# Shaping a minibinder against 3-dehydroquinate dehydratase

An arginine on a loop brings positive charge to this site on *Proteus mirabilis* 3-dehydroquinate dehydratase, which also offers several leucines. What should a 93-residue minibinder place against such a surface?

Target sequence: MSENFHILLLNGPNLNLLGTREPETYGHLTLNDIVQSLSADAQALNVKLTHFQSNAEHELINKIHAARGNVDYILINPAAFTHTSVALRDALLGVNIPFIEIHLSNVYSREPFRHHSYLSDIATGVICGLGAEGYRFALQAAVNRLS

Starting binder: GKFEYSSNSKLIKEAVEEFNKFREERIAEFKELVEEYGLSNEEKFNISMEYAEEIDEIYYEFAMKAKSKEEKEEAFEVYNEFFEFFIKKINKI

Predicted complex (target, then binder):
């Protein structure tokens, strides 16, 4: 039995639109660049990483449901669904897969009514305010907890 | 340019107004920062990320006021259209 752990990265609405790739020598920080870097990290950690981004709540829910029995840990940046999606919460509870919630900026530096997350009280943990590095830290944390 | 979205809903018209107020304010701010400081691409990305999260928060405020499923769905549609409109503008600066 030769199995690697399987980690699923989910990204919510519009995260695919952030950043720009310049035609010159400068690199850009886009979601795709984050995912490519994270895939390299996963390969070095000998874990399988799959990823999915959608603006459609039901597509994210379908991916979570399909993860049952397949995926060992979820990393999720819920974007706008952080504040609005009871359905996403219920899907995560239903599959009972541990997950880490990710935000690029520090949500706690905002007004108190913006602090609410439908996911944070059921997540293994929340990483926020660390930009793109938050994804890398979440991956490492998931791997550590699985090993 | 101004973001346009046609709706018969008073709430959605108010959301469009709020998104355009945000657009006007943040585009002016971003242009000033770029012109004065010559922001790197990483700095532009970080500022764009903060703006994107503010757009998400404006959407949340209006989504909570929606009284029907149809109005909630329209609020999300307006949000998605505005998000793309705004990020395309920022990316050209």
């Amino acid at each position: 039995m030769s199995e690697n752990f399987h980690i699923l990265l989910l990204n919510g609405p519009n995260l695919n639109l952030l950043g720009t790739r310049e035609p010159e020598t400068y690199g850009h920080l886009t979601l795709n660049d984050i995912v490519q870097s994270l895939s390299a990290d996963a390969q070095a950690l000998n874990v399988k990483l799959t990823h999915f981004q959608s603006n459609a709540e039901h597509e994210l829910i379908n991916k979570i449901h399909a993860a049952r029995g397949n995926v060992d840990y979820i990393l999720i940046n819920p974007a706008a669904f952080t504040h609005t999606s009871v359905a996403l919460r219920d899907a995560l509870l239903g599959v009972n897969i541990p997950f880490i919630e990710i935000h690029l900026s520090n949500v706690y530096s905002r007004e108190p009514f913006r602090h609410h997350s439908y996911l944070s009280d059921i997540a293994t943990g929340v990483i926020c305010g660390l930009g793109a590095e938050g994804y890398r830290f979440a991956l490492q944390a998931a791997v550590n907890r699985l090993s | 340019g101004k973001f346009e979205y046609s709706s018969n809903s008073k709430l959605i018209k108010e959301a469009v107004e709020e998104f355009n107020k945000f657009r006007e304010e943040r585009i002016a701010e971003f242009k000033e920062l770029v012109e004065e400081y010559g922001l790197s691409n990483e700095e532009k990305f970080n500022i764009s990320m903060e703006y994107a999260e503010e757009i998400d928060e404006i959407y949340y405020e209006f989504a909570m006021k929606a009284k029907s499923k149809e109005e909630k769905e329209e609020a999300f549609e307006v949000y998605n259209e505005f998000f793309e409109f705004f990020i395309k503008k920022i990316n050209k600066i």

Every structure and every shift in binding here comes from prediction, not measurement. Each variant is compared with its parent, the best design so far. All changes are in the binder.

## N41F and N91Q

What follows from a ring on helix 2 and a longer amide on helix 3? Predicted affinity holds about level, so the parent stays. F41 rests on target T20, G27, H28 and L29, where N41 only grazed the loop. Q91 trades a hydrogen bond to target T20 for one to the L17 backbone. More contact need not mean improvement.

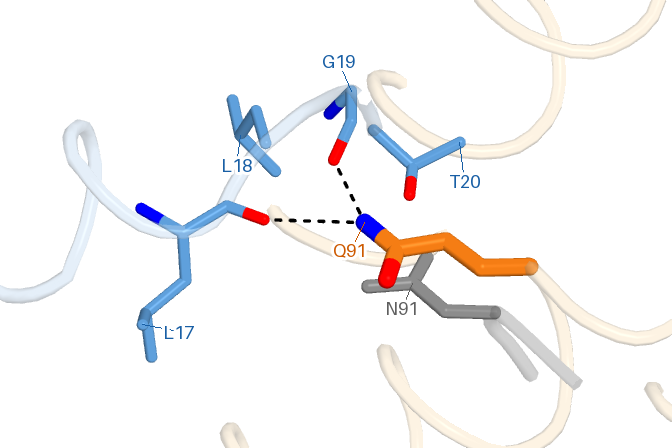
N91Q beside target L17, L18, G19 and T20, with the old side chain gray, the new one orange and the target blue. Dashes in these pictures mark polar contacts in a single prediction; only those that persist from model to model count as bonds in the text.

## E57H and E84M

How does the binder fare with two glutamates replaced? It is a poorer predicted binder. H57 hydrogen-bonds to target R114 but lacks E57's salt bridges to R110 and R114, the likely cost. M84 lies against target L17, as E84 did.

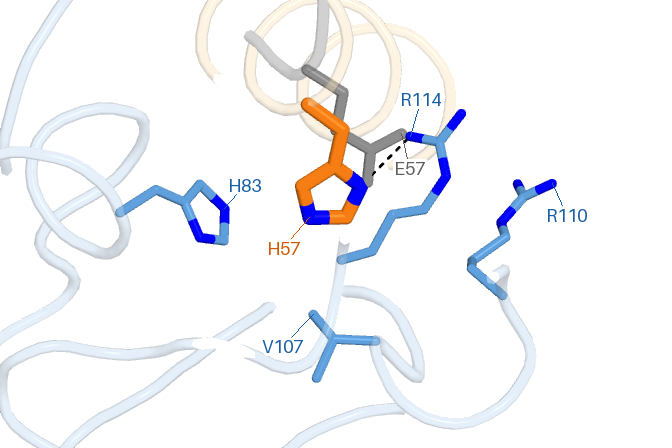
E57H with target H83, V107, R110 and R114.

## S48D and Y79K

What if two hydroxyl-bearing residues become charged? Predicted affinity falls sharply, and the binder cannot be placed reliably. S48 had no steady partner, whereas Y79 hydrogen-bonded to target N14 and leaned on A80. Either losing the tyrosine or adding charge could be responsible.

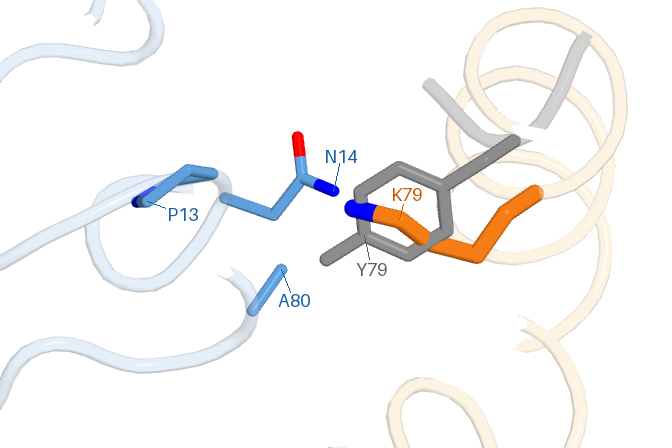
Y79K with target P13, N14 and A80.

## N41G and E42N

Do glycine and asparagine early in helix 2 make a difference? The variant scores about even with the parent. G41 gives up faint contact with target Y26, G27 and H28, while N42 just brushes G27 and L29.

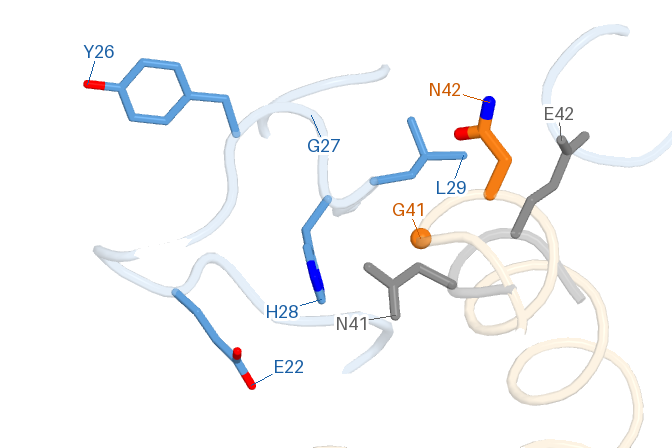
N41G and E42N with target E22 and Y26 through L29.

## K10E and F45I

What about reversing a charge on helix 1 and swapping a ring for isoleucine? The pair is computed to be roughly neutral. Position 10 has no lasting target contact either way. I45 keeps target G19 and L29, exchanging L18 for H28.

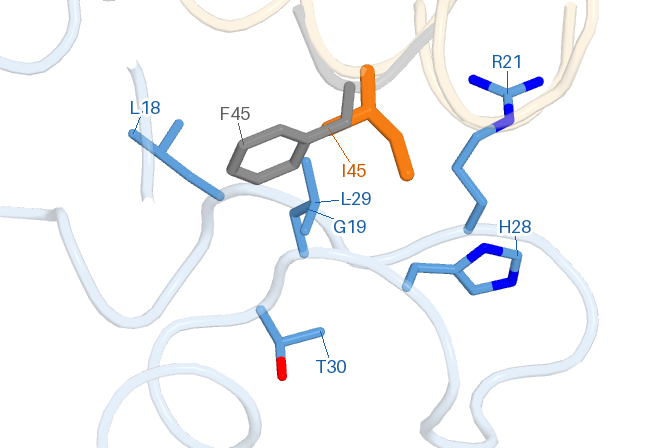
F45I with target L18, G19, R21, H28, L29 and T30.

## F45V and D56W

Suppose position 45 shrinks while 56 grows? The variant scores far below the parent, with no dependable bound structure. F45 touched target L18, G19 and L29, and D56 sat against A80. Tryptophan may be too bulky there, though valine could share the blame.

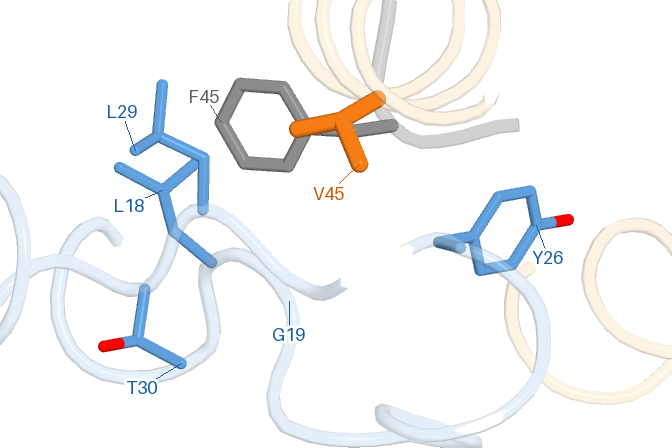
F45V with target L18, G19, Y26, L29 and T30.

## N41L and Y60N

How do leucine at 41 and asparagine at 60 compare? Predicted affinity hardly moves. L41 finds target T25, and N60 still meets target H83, suggesting that this contact does not require a ring.

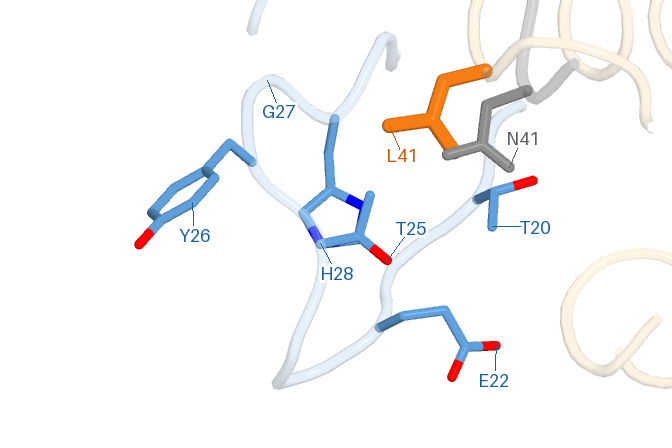
N41L with target T20, E22 and T25 through H28.

## F45L and N80L

What comes of a leucine on each contacting helix? The variant roughly matches the parent in silico. L45 retains target L18 and L29, while L80 abandons a hydrogen bond to target N14 and touches N55. A new bond from binder N41 to the target G27 backbone may compensate.

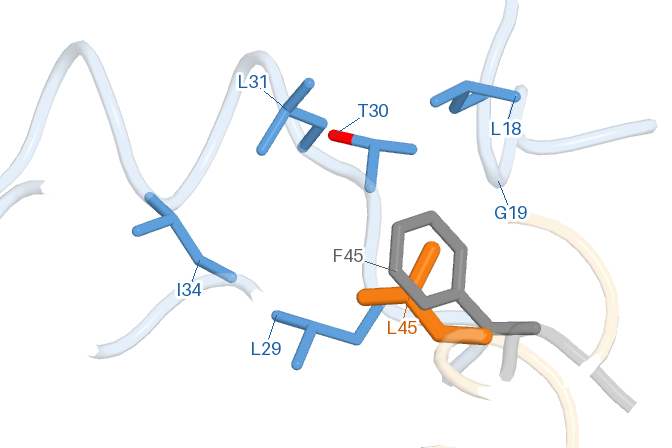
F45L with target L18, G19, L29, T30, L31 and I34.

## E53I and E61F

What happens when two acids on helix 2 turn hydrophobic? The pair is computed to be strongly unfavorable, leaving the binder's placement uncertain. E53 hydrogen-bonded to target S105 and paired with R110, while E61 paired with R114. Neither replacement can supply these polar interactions, which probably explains the drop.

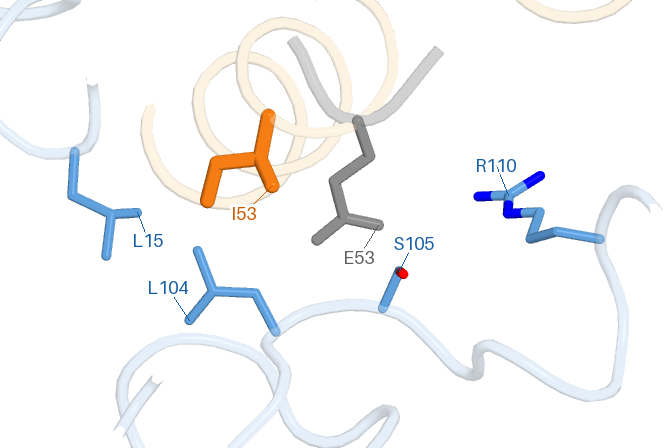
E53I with target L15, L104, S105 and R110.

## E50W and Y60F

How does adding tryptophan while removing a hydroxyl play out? The variant underperforms in silico. W50 lies against target S105 and R110, and F60 adds T84 and F113 to its H83 contact. These broader contacts do not explain the loss.

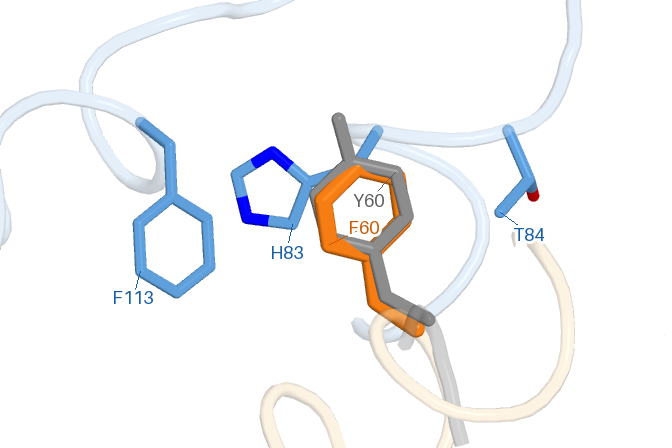
Y60F with target H83, T84 and F113.

## E50D and E54Q

What if one glutamate is shortened and another neutralized? Predicted affinity rises, and this variant becomes the parent. Both glutamates only skimmed target R110. Now D50 forms a salt bridge and a backbone hydrogen bond with it and touches target S105, while Q54 rests against the arginine. Either change could account for the gain.

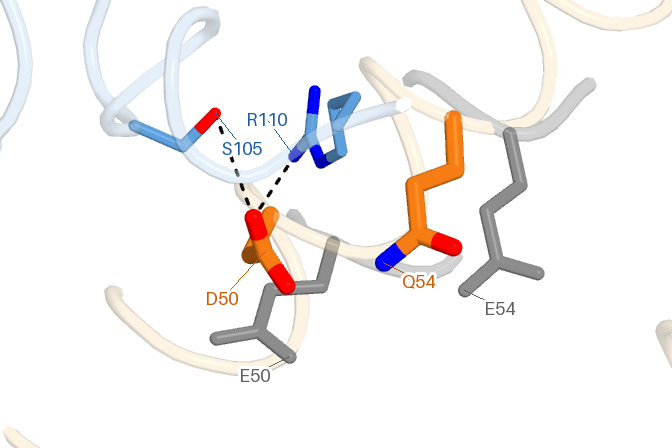
E50D and E54Q with target S105 and R110.

## F45L and N80H

How does leucine at 45 fare alongside histidine at 80? The variant scores below its new parent. H80 preserves the hydrogen bond to target N14. L45 keeps target L18 and L29 but misses T30 and I34, which F45 reaches in this parent, a possible reason for the decline.

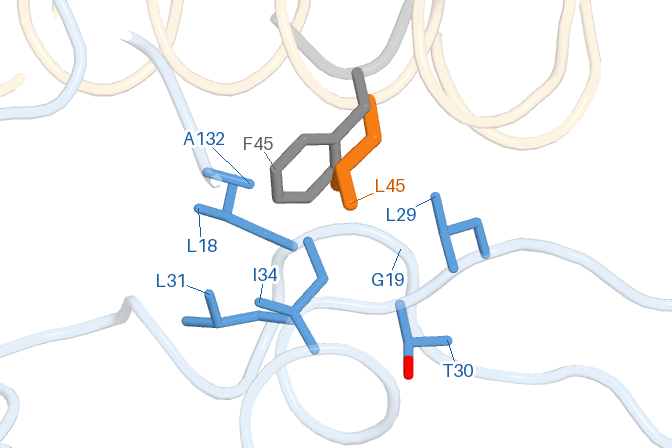
F45L with target L18, G19, L29, T30, L31, I34 and A132.

## Q54D and Y60H

What do an acid at 54 and a histidine at 60 bring? Predicted affinity falls. D54 gains a salt bridge to target R110, and H60 touches H83 and F113. However, binder E53 loses its hydrogen bonds to the target backbone at L104 and S105, which may outweigh the new charge pair.

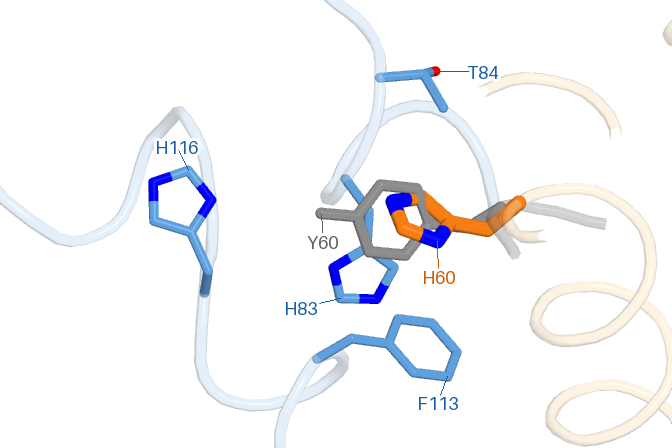
Y60H with target H83, T84, F113 and H116.

## D50E and I58L

Does restoring glutamate at 50, with leucine at 58, shift the balance? Predicted binding is essentially unchanged, and the parent stays. E50 only grazes target S105 and R110, and position 58 still just brushes R114. D50's salt bridge therefore looks dispensable.

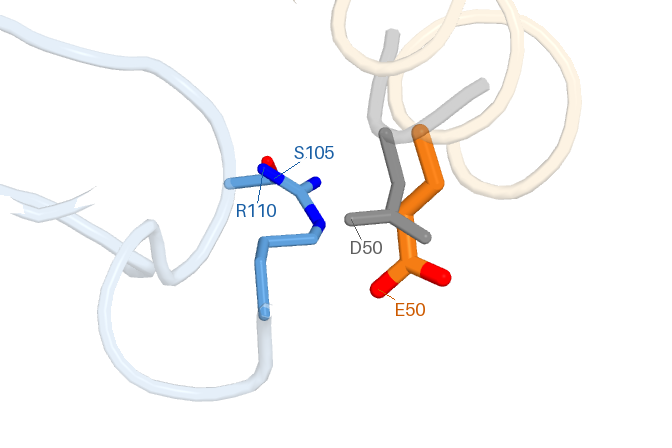
D50E with target S105 and R110.

## F30Y and N41D

What about a hydroxyl on helix 1 and an acid at 41? This is a far better predicted binder, and both changes carry forward. Y30, like F30, has no steady target contact. D41 replaces a hydrogen bond to the target G27 backbone with packing against G27 and H28. Binder F45 gains target L104 and A132, and binder N46 gains target G131. Helix 2 may sit more snugly, though neither change is tested alone.

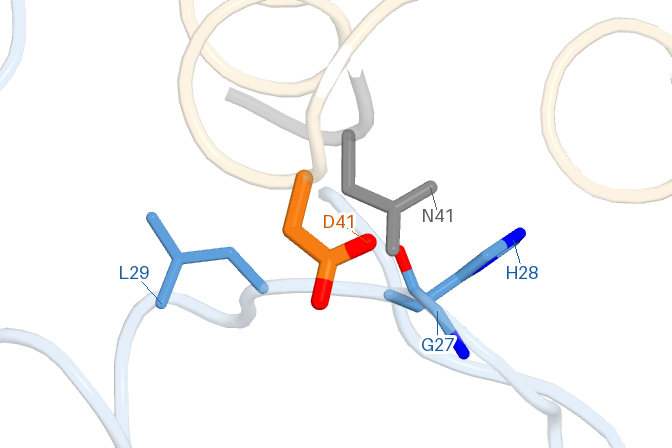
N41D with target G27, H28 and L29.

## D41G and Y60F

What if 41 loses its side chain and 60 its hydroxyl? The variant underperforms by a wide margin in silico. G41 scarcely reaches the target loop where D41 rested, and F60 keeps target H83 but loses F113. Binder D50 and Q54 also lose contacts with target S105 and R110. Both variants containing Y60F have declined, but neither isolates it.

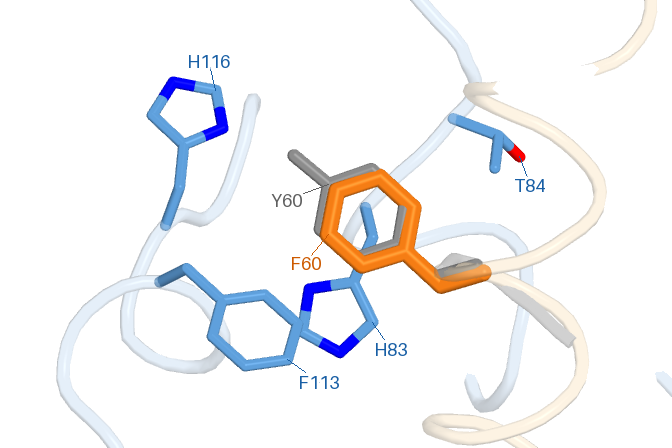
Y60F with target H83, T84, F113 and H116.

## M49I and N80L

How do branched hydrophobic residues serve at 49 and 80? Predicted affinity falls steeply. M49 spanned target L15, L18 and L104, whereas I49 reaches only L104. L80 again forfeits the bond to target N14. Since an earlier pairing tolerated N80L, losing methionine's flexible reach is the likelier cause.

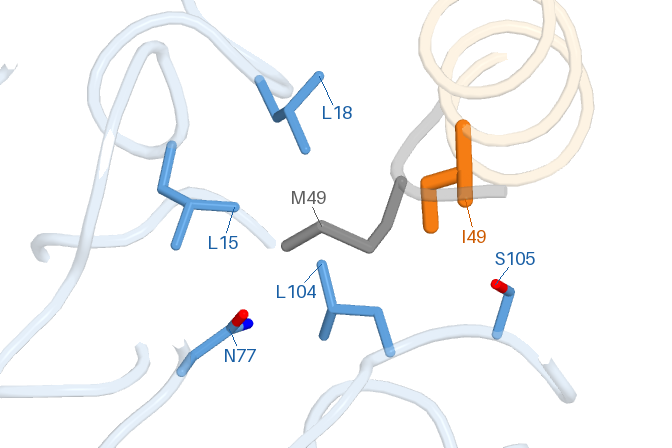
M49I with target L15, L18, N77, L104 and S105.

## D50S and E84F

What results when two acids become serine and phenylalanine? The variant scores above the parent and replaces it. S50 gives up the salt bridge to target R110, which binder E53 takes over. F84 meets target L17 as E84 did, plausibly suiting its nonpolar surface better. Binder S48 and N91 also gain contacts with target L18 and T20, respectively, so the source of the gain remains open.

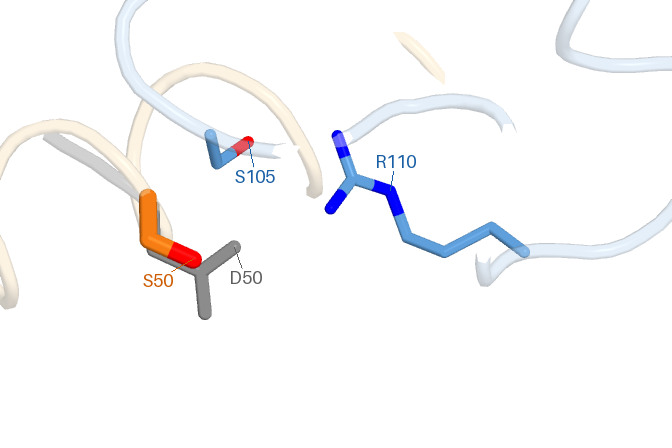
D50S with target S105 and R110.

## What the target wants

The best design combines F30Y, N41D, E50S, E54Q and E84F. It is a far better predicted binder than the start, with a confidently modelled interface.

Final binder: GKFEYSSNSKLIKEAVEEFNKFREERIAEYKELVEEYGLSDEEKFNISMSYAEQIDEIYYEFAMKAKSKEEKEEAFEVYNEFFFFFIKKINKI

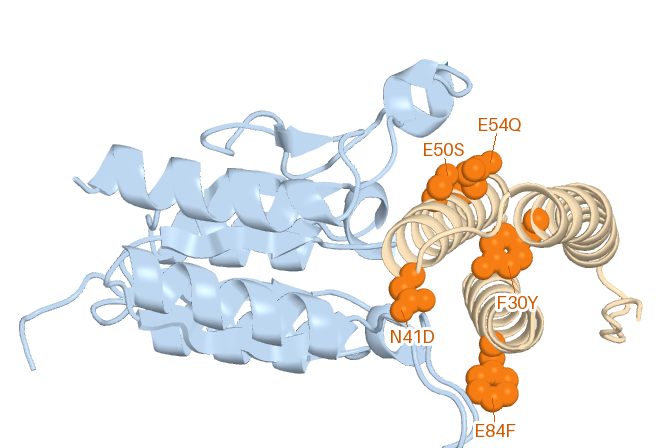
The final complex, with the target pale blue, the binder pale orange and side chains that differ from the start as orange spheres.

The predictions favor hydrophobic reach over the target's leucines: binder F45 against L18, L29 and L104, flexible M49 against L15, L18 and L104, and F83, F84 and I87 around L17. They also favor acids at binder 53 and 57, facing target S105, R110 and R114, and hydrogen-bonding side chains at 79 and 91 for target N14 and the T20 loop. D41 with Y30, a small serine at 50 and a neutral glutamine at 54 complete the preferred combination.

Although paired changes blur individual effects, the predictions argue against hydrophobic replacements at 53 and 61, bulk at 56, lysine at 79 and a shorter, branched residue at 49. An added salt bridge or ring should be weighed against the contacts it disturbs.